# Fitting a nanobody to ribosomal protein uL18

The starting design is a nanobody that sits across the β-strands and a neighbouring helix of bacterial large ribosomal subunit protein uL18. All structures and binding effects here are computed, and none are measured.

Target sequence: MGKINPKESAREKRVKRIRKNISGTPERPRLRVFKSAKHIYCQIIDDVGGNTLAAMSTVDKGMIAADIKGKAEKARQVGLRIAELAKGKGIEKVVFDRGGYIYHGRVKALSDGAREGGLDF

Starting nanobody: QVQLVESGGGLVQPGGRLRLSCAASGFVSSIFLMQWYRQSPGTERELVAAIFRRYNWPDYGDSVKGRFTISRDNAKTTVYLEMNSLKPEDTATYYCSADYTNGDYWGRGTQVTVSS

Predicted structure:
């Protein structure tokens, strides 16, 4: 009898599917989301060079100092701020990688904020 | 290509401590996020802790906050999980995972058993 393989979660399966079709380049880097119960994070990633070009999160000191109320509004502000960081680096276009999360709630709010801040995706 | 190797698992009494290591080898400069997951038989893998490679932003699952600490050795691209105040419900196979340029990678896992 062979060893039973670990059971993949639904999110793990979605991550695999997403990454089959999504990769970041210097001209259109990958905006990848990760979230926990309390916090949301994102990175702008150049998959060709293997570099993180920018990152933002609700744990950032500036985000904490802003004392923003509501998880969705915090996520929108993360999106706005990652877009500002991207503009400062000459990045206008990204490919959105929802990180296997459902496009809803905080993930959607972050995406909305990033678009409001001027990122094209 | 990247290989992830977990170590440090074992049998420990309730209230005990263990330190897990996840060593990444291969083309490791392109790892963006490293994570610890765990799985008990008949369940899906659950997030235990995560840490970003270039930022000191640790995060934890609710069931382990205050008891577990994730850290990293950037010089060696090794991630650690210090597990304190271990409980029988922490018994699981612990897996390391990495977000990498061409996809996500998983280690083979290390068994942690917390039992009297």
């Amino acid at each position: 009898m062979g060893k039973i393989n670990p059971k993949e979660s639904a999110r793990e399966k979605r991550v695999k599917r997403i990454r089959k079709n999504i990769s970041g380049t210097p001209e259109r880097p990958r905006l990848r989301v990760f979230k926990s119960a309390k916090h949301i994070y994102c990175q702008i990633i150049d998959d060709v060079g293997g570099n993180t070009l920018a990152a933002m999160s609700t744990v950032d000191k500036g985000m904490i100092a802003a004392d923003i109320k509501g998880k969705a509004e915090k996520a929108r502000q993360v999106g706005l701020r990652i877009a500002e960081l991207a503009k400062g680096k000459g990045i206008e276009k990204v490919v959105f990688d929802r990180g296997g999360y459902i496009y809803h709630g905080r993930v959607k709010a972050l995406s909305d904020g990033a678009r409001e801040g001027g990122l094209d995706f | 290509q990247v290989q992830l190797v977990e170590s440090g698992g074992g049998l420990v009494q309730p209230g005990g401590r263990l330190r897990l290591s996840c060593a990444a080898s291969g083309f490791v400069s392109s790892i963006f996020l490293m994570q610890w997951y765990r799985q008990s038989p008949g369940t899906e893998r659950e997030l235990v802790a995560a840490i970003f490679r270039r930022y000191n932003w640790p995060d934890y699952g609710d069931s382990v906050k205050g008891r577990f600490t994730i850290s990293r050795d950037n010089a060696k691209t090794t991630v650690y999980l210090e597990m304190n105040s271990l409980k029988p419900e922490d018994t699981a196979t612990y897996y390391c995972s990495a977000d990498y340029t061409n996809g996500d990678y998983w280690g083979r896992g290390t068994q942690v058993t917390v039992s009297s």

Numbering is sequential along each chain and follows no antibody scheme. The binder's CDR1 and CDR2 loops lay mostly hydrophobic side chains against the target's strands, around Phe34, Tyr41, Ile45 and Ala55. CDR3 faces target Arg19, Arg30 and Arg32, while the framework meets target Arg11 and Glu12 in the helix.

## Design 1

What happens when CDR3 takes the edits Thr101 to Asn and Gly103 to Leu?

Result: Predicted affinity decreases sharply. Binder Thr101 originally rests against target Asp47 and hydrogen-bonds through its backbone to target Arg19, which binder Gly103 only grazes. The edited nanobody cannot be placed reliably. Leucine may crowd the loop or restrict a bend that glycine allows, but either edit could be responsible.

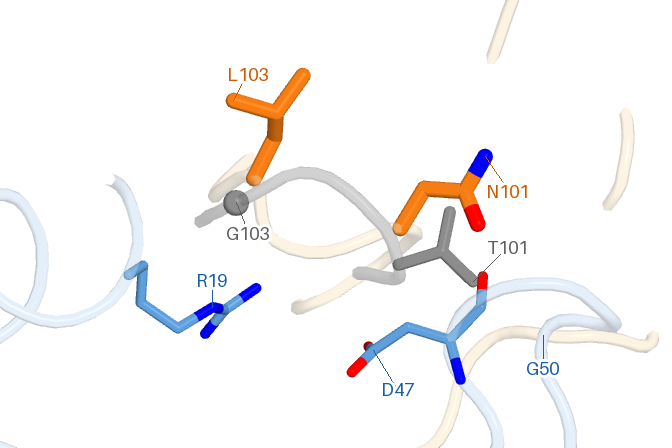
Thr101 to Asn and Gly103 to Leu near target Arg19, Asp47 and Gly50, with old side chains gray, new ones orange and target residues blue. These views use one predicted model apiece and draw its polar contacts as dashes; the text goes by what most predictions agree on, which may be fewer bonds.

## Design 2

How does CDR2 respond to Arg54 to Lys together with Tyr55 to Gly?

Result: There is a large decrease in predicted affinity. Before the edits, binder Arg54 brushes target Asn51 and Asn52's neighbourhood is reached through target Thr52, while binder Tyr55 lies against target Ala55. Afterwards, no dependable binding arrangement emerges. Lysine keeps the charge, so losing the ring and loosening the backbone with glycine seems the likelier cause.

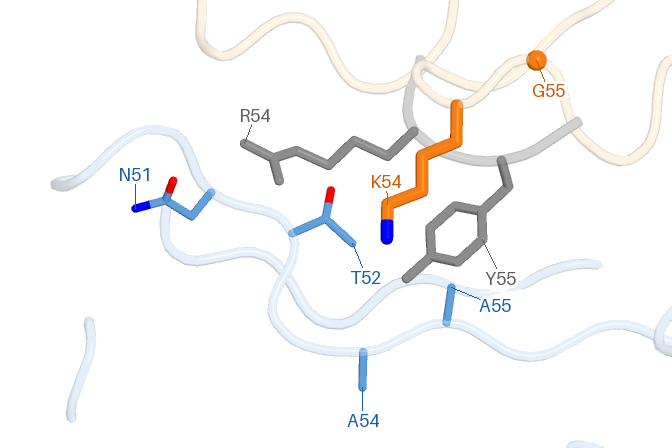
Arg54 to Lys and Tyr55 to Gly, overlaid on the earlier pose near target Asn51, Thr52 and Ala55.

## Design 3

What does Phe52 to Asn, alone in CDR2, do?

Result: Predicted affinity decreases greatly. The binder's phenylalanine nestles against target Phe34, Tyr41 and Gln43. A small polar amide probably cannot cover that largely aromatic surface, and the binder's position becomes uncertain.

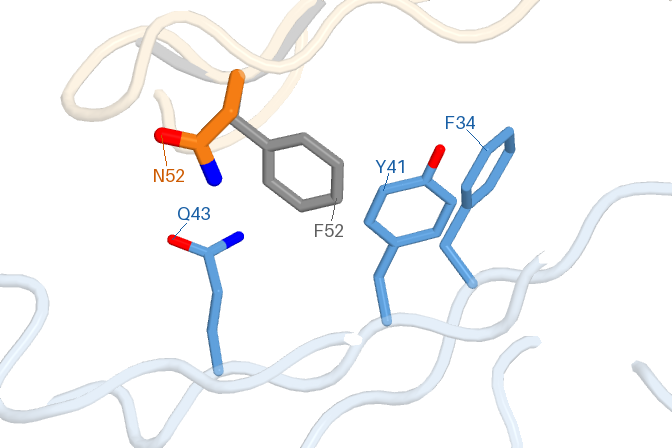
Phe52 to Asn, overlaid on the earlier pose beside target Phe34, Tyr41 and Gln43.

## Design 4

In CDR1, how does Phe32 to Ile, one hydrophobic residue for another, fare?

Result: The edit brings a steep decrease in predicted affinity. Binder Phe32 covers target Ile45, Gly50 and Asn51, whereas the isoleucine design has no convincing fit. Shape seems to matter: a flat ring can lie close to the exposed backbone of a glycine in a way that a branched chain may not.

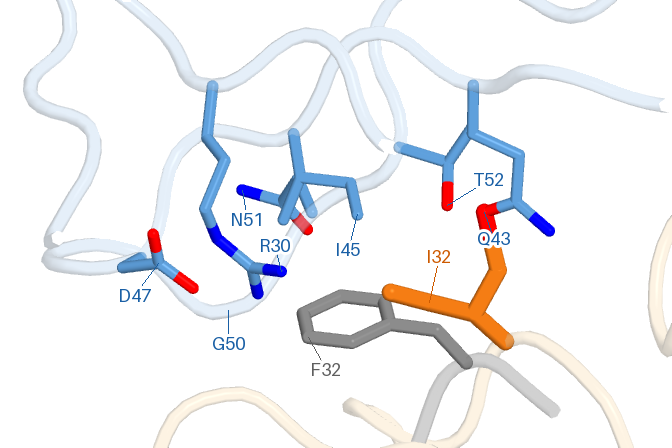
Phe32 to Ile, with target residues including Ile45, Gly50 and Asn51.

## Design 5

What follows from Trp57 to Tyr in CDR2 and Asp99 to Asn in CDR3?

Result: Predicted affinity decreases by a wide margin. Binder Trp57 spans target Tyr41, Ala55, Met56, Ser57 and Val59, and binder Asp99 forms salt bridges with target Arg19, Arg30 and Arg32. The edits shrink the ring and remove the charge. Either loss could explain why no trustworthy complex results.

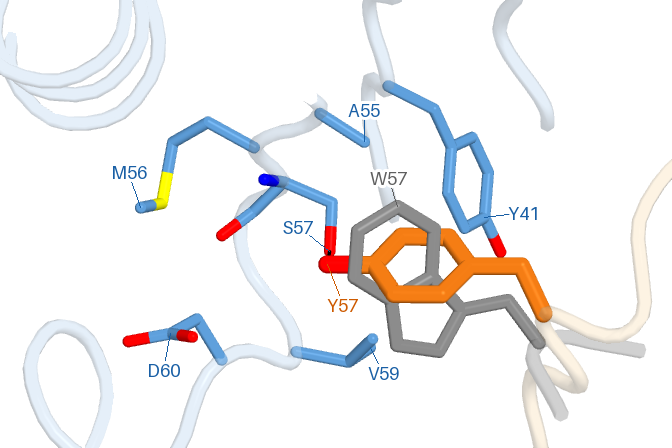
Trp57 to Tyr, with target residues including Tyr41, Met56 and Val59.

## Design 6

And if Gln35 to Phe in CDR1 accompanies Asp99 to Gln?

Result: Predicted affinity again decreases sharply. Binder Gln35 starts in faint contact with target Arg11 and Phe34, and the new side chains cannot be located with confidence. Neutral glutamine at 99 cannot replace the salt bridges, which may account for the loss, though the added bulk at 35 could contribute.

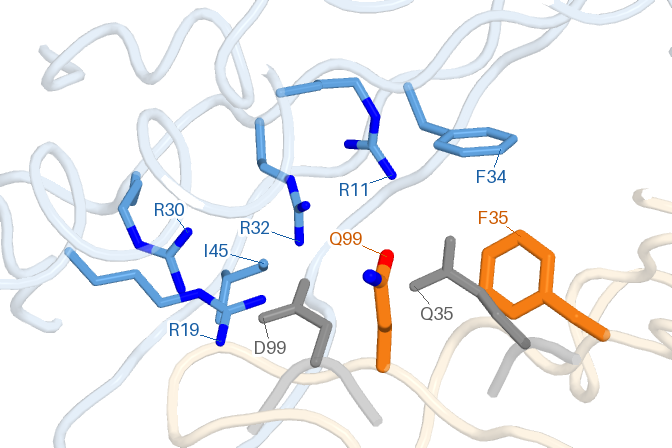
Gln35 to Phe and Asp99 to Gln near target Arg11, Arg19, Arg30, Arg32 and Phe34.

## Design 7

What do the adjacent CDR1 edits Phe32 to Val and Leu33 to Met produce?

Result: They produce a large decrease in predicted affinity, with no settled placement. Valine offers target Ile45 and Gly50 less surface than phenylalanine does, and methionine replaces a leucine that rests on target Phe34. Design 4 suggests that losing the ring is enough, so methionine's own effect remains unknown.

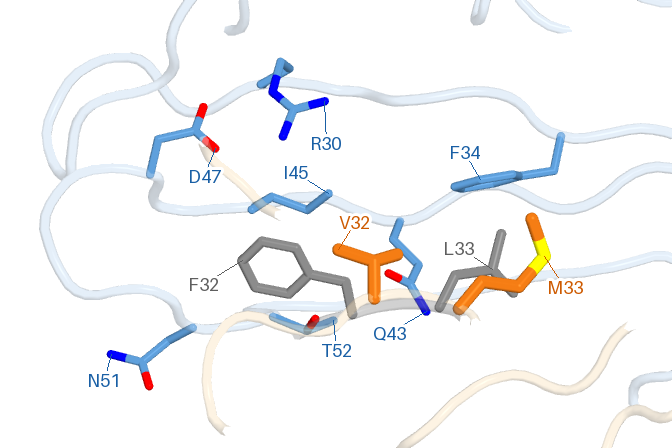
Phe32 to Val and Leu33 to Met near target Phe34, Gln43, Ile45 and Asn51.

## Design 8

Asp99 to Glu keeps the charge and lengthens the side chain. Which way does the prediction move?

Result: Predicted affinity decreases. Binder Glu99 still pairs with target Arg30 and Arg32, but loses Arg19 and comes close to the like charge of target Asp97. Binder Asp104 also loses its salt bridge to target Arg32. The extra methylene apparently puts the charge in a less suitable spot and disturbs the surrounding network.

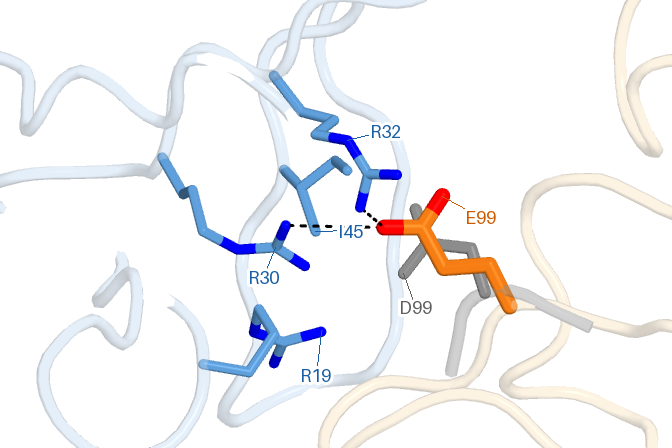
Asp99 to Glu among target Arg19, Arg30, Arg32 and Ile45.

## Design 9

How do Tyr100 to Trp and Asp104 to Tyr, both in CDR3, turn out?

Result: Predicted affinity decreases heavily. Binder Tyr100 hydrogen-bonds to target Arg19 through its backbone, which tryptophan could in principle also do. Binder Asp104 touches target Val15 and forms a salt bridge with Arg32, a bond tyrosine cannot make. The lost charge is a plausible cause, but the new complex is too uncertain to inspect.

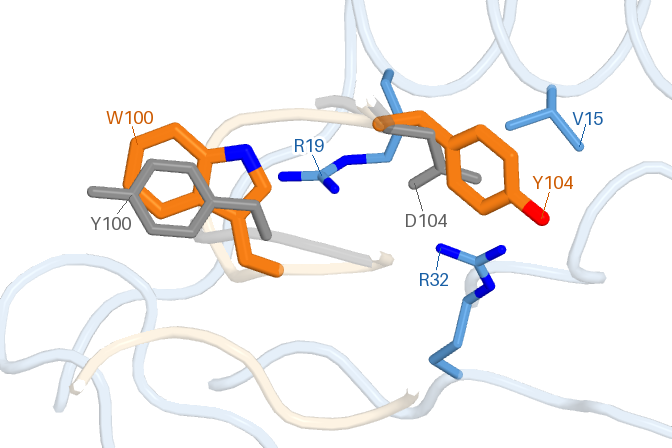
Tyr100 to Trp and Asp104 to Tyr, overlaid on the earlier pose by target Val15, Arg19 and Arg32.

## Design 10

What comes of Tyr55 to Phe and Pro58 to Val in CDR2?

Result: Predicted affinity increases, and both edits carry forward in the best design so far. Binder Phe55 keeps the contact with target Ala55 and adds Thr52. Binder Val58, like the proline, only skims target Tyr41. Dropping the hydroxyl may let the ring settle closer, or replacing proline may relax the loop; the paired edits leave this open.

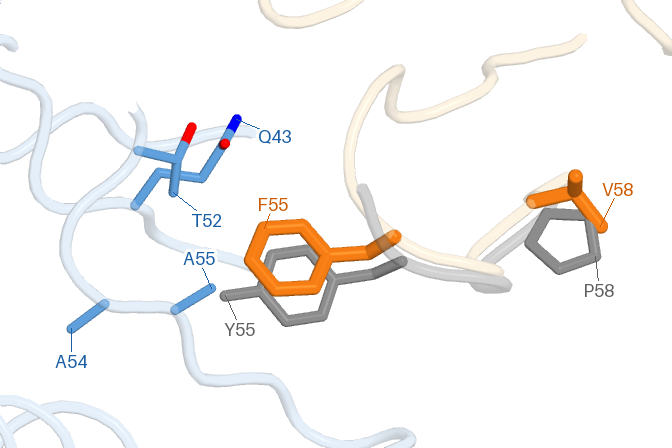
Tyr55 to Phe and Pro58 to Val, with target Gln43, Thr52, Ala54 and Ala55.

## Design 11

On this new background, what is the effect of Phe52 to Met?

Result: A large decrease in predicted affinity follows. The binder gives up the ring that meets target Phe34, Tyr41 and Gln43, and no longer docks convincingly. Since both polar asparagine and nonpolar methionine fall short, this patch probably favors a rigid aromatic face.

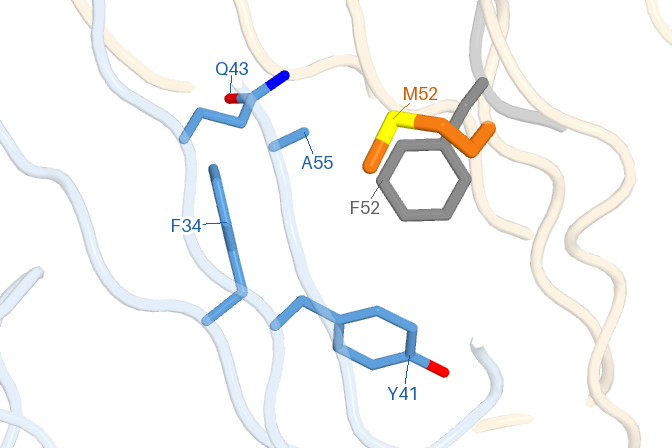
Phe52 to Met beside target Phe34, Tyr41, Gln43 and Ala55.

## Design 12

Where do Asp59 to Ala in CDR2 and Asp104 to Gly in CDR3 lead?

Result: Predicted affinity decreases steeply. Binder Asp59 hydrogen-bonds to target Ser36 and Tyr41, while binder Asp104 pairs with target Arg32. Carboxylates suit these hydroxyl and charged partners, and neither replacement offers one. The binding geometry becomes unclear, and the loss cannot be divided between the edits.

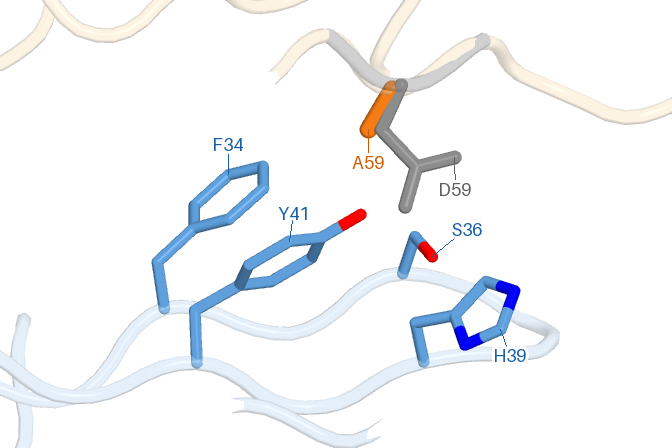
Asp59 to Ala, overlaid on the earlier pose near target Phe34, Ser36, His39 and Tyr41.

## Design 13

What if Phe32 to Ala comes with Phe55 to Tyr, which restores the original residue there?

Result: Predicted affinity decreases greatly. Binder Ala32 loses target Ile45, Gly50 and Asn51 and merely brushes Gln43, while binder Tyr55 keeps target Ala55 but loses Thr52. The nanobody shifts, taking its Leu47 and Ala50 off target Phe34. New contacts, including a salt bridge from binder Asp62 to target Lys38, do not compensate. The Phe32 ring may therefore help position the whole interface.

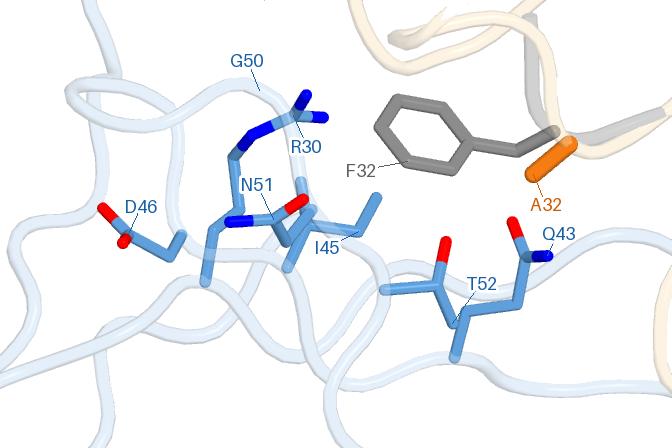
Phe32 to Ala, with target residues including Gln43, Ile45, Gly50 and Asn51.

## Design 14

How does Phe55 to Leu fare alongside Asp99 to Asn?

Result: The decrease in predicted affinity is large. Binder Leu55 holds on to target Ala55 and trades Thr52 for Gln43. Binder Asn99 loses the salt bridges to target Arg30 and Arg32, retaining only a glancing contact with Arg32. The binder also moves, and its Phe32 leaves target Asn51. The missing charge seems the likelier cause, although it is not tested alone.

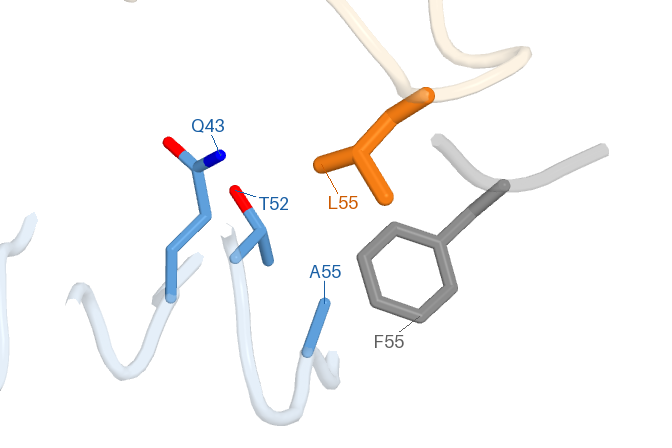
Phe55 to Leu beside target Gln43, Thr52 and Ala55.

## Design 15

What do Trp57 to Met in CDR2 and Thr101 to Tyr in CDR3 do together?

Result: Predicted affinity decreases sharply, and no reliable placement is found. Methionine probably cannot match tryptophan's reach from target Tyr41 to Val59. Tyrosine also adds bulk where binder Thr101 meets target Asp47, so both edits may contribute.

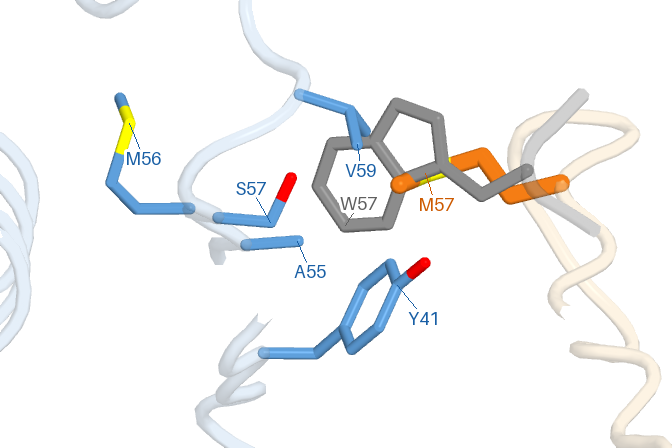
Trp57 to Met near target Tyr41, Ala55, Met56, Ser57 and Val59.

## Design 16

What about Trp57 to Val by itself?

Result: This edit alone greatly decreases predicted affinity. The binder's broad indole ring covers target Tyr41 and the stretch from Ala55 to Ser57, along with Val59. With valine, the complex is poorly defined. This is more direct evidence that the patch needs a large side chain.

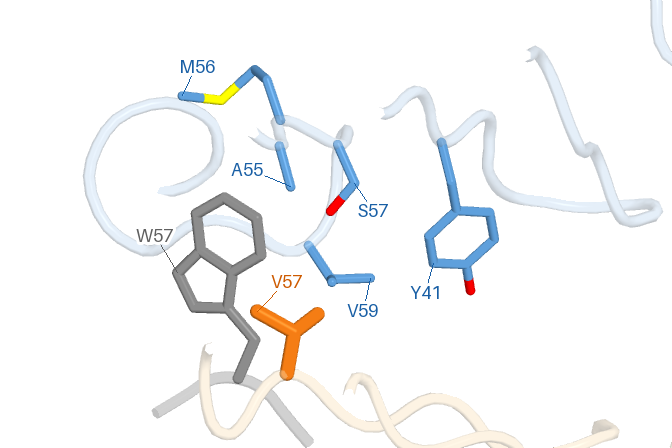
Trp57 to Val, with target Tyr41, Ala55, Met56, Ser57 and Val59.

## Design 17

How does Trp57 to Val combined with Thr101 to Ile compare with the best design so far?

Result: Predicted affinity decreases steeply, and the fit is again uncertain. Isoleucine removes a hydroxyl from the binder residue beside target Asp47. Its own effect is hidden, because valine at 57 already causes a large loss, but it provides no rescue.

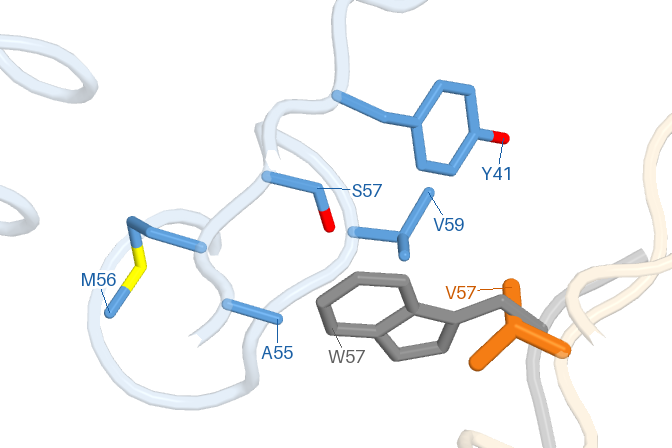
Trp57 to Val, overlaid on the earlier pose near target Tyr41, Met56 and Val59.

## Design 18

What does the single CDR3 edit Asp104 to Ala do?

Result: There is a large decrease in predicted affinity. The salt bridge to target Arg32 disappears, and alanine finds no lasting partner. Elsewhere, binder Asp99 loses target Arg30, binder Phe32 loses target Asn51, and binder Phe52 loses target Gln43. Asp104 thus appears to steady contacts well beyond its own.

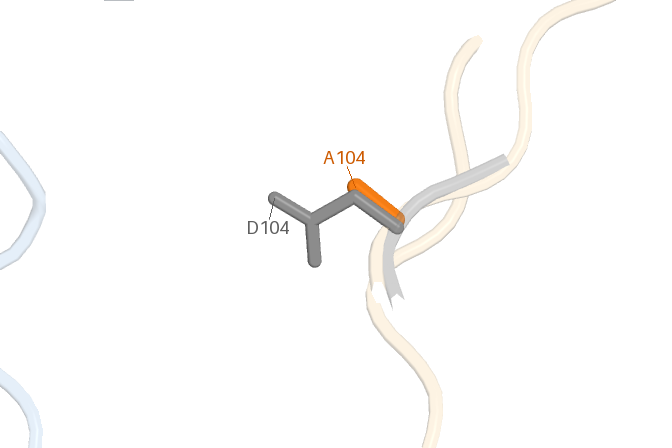
Asp104 to Ala, with the old binder overlaid on the new pose and no target residue near enough to draw.

## Design 19

How does Leu33 to Asn, from nonpolar to polar in CDR1, turn out?

Result: Predicted affinity increases, and the edit is kept. Binder Leu33 leans on target Phe34, whereas Asn33 hydrogen-bonds to target Gln43. Binder Ser30 gains a hydrogen bond to the backbone of target Gly50, and binder Asp62 a salt bridge to target Lys38, although binder Phe52 loses target Gln43. An amide probably suits this position because it gives the target's glutamine a polar partner while other residues still cover Phe34.

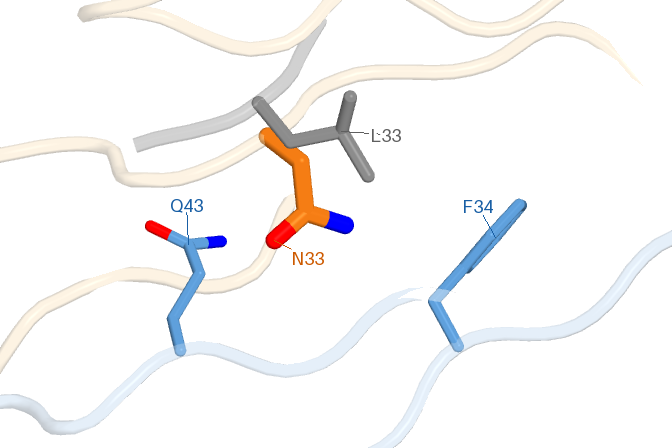
Leu33 to Asn beside target Phe34 and Gln43.

## The best design and what uL18 favors

Design 19 is the best overall. It carries Leu33 to Asn, Tyr55 to Phe and Pro58 to Val, which together greatly increase predicted affinity over the start, and its interface is modelled with confidence.

Final nanobody: QVQLVESGGGLVQPGGRLRLSCAASGFVSSIFNMQWYRQSPGTERELVAAIFRRFNWVDYGDSVKGRFTISRDNAKTTVYLEMNSLKPEDTATYYCSADYTNGDYWGRGTQVTVSS

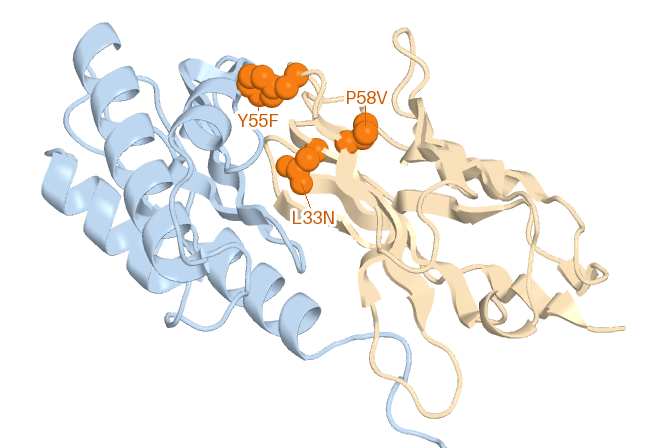
The whole final complex, with the target pale blue, the binder pale orange and side chains that differ from the start as orange spheres.

The predictions favor broad aromatic side chains over the target's strands: binder Phe32 on target Ile45 and Gly50, binder Phe52 on target Phe34 and Tyr41, and binder Trp57 from target Tyr41 to Val59. Single edits support each of these. Beside them, a small amide at binder position 33 suits target Gln43, and binder Phe55 and Val58 are favored as a pair.

Facing the target's arginines, the predictions favor aspartates at binder positions 99 and 104. Binder Asp59 also looks worth keeping for its hydrogen bonds to target Ser36 and Tyr41, though it is never edited alone. The edits to avoid are those that replace the rings at 32, 52 or 57 with smaller side chains, remove the CDR3 charges at 99 or 104, or lengthen the acid at 99.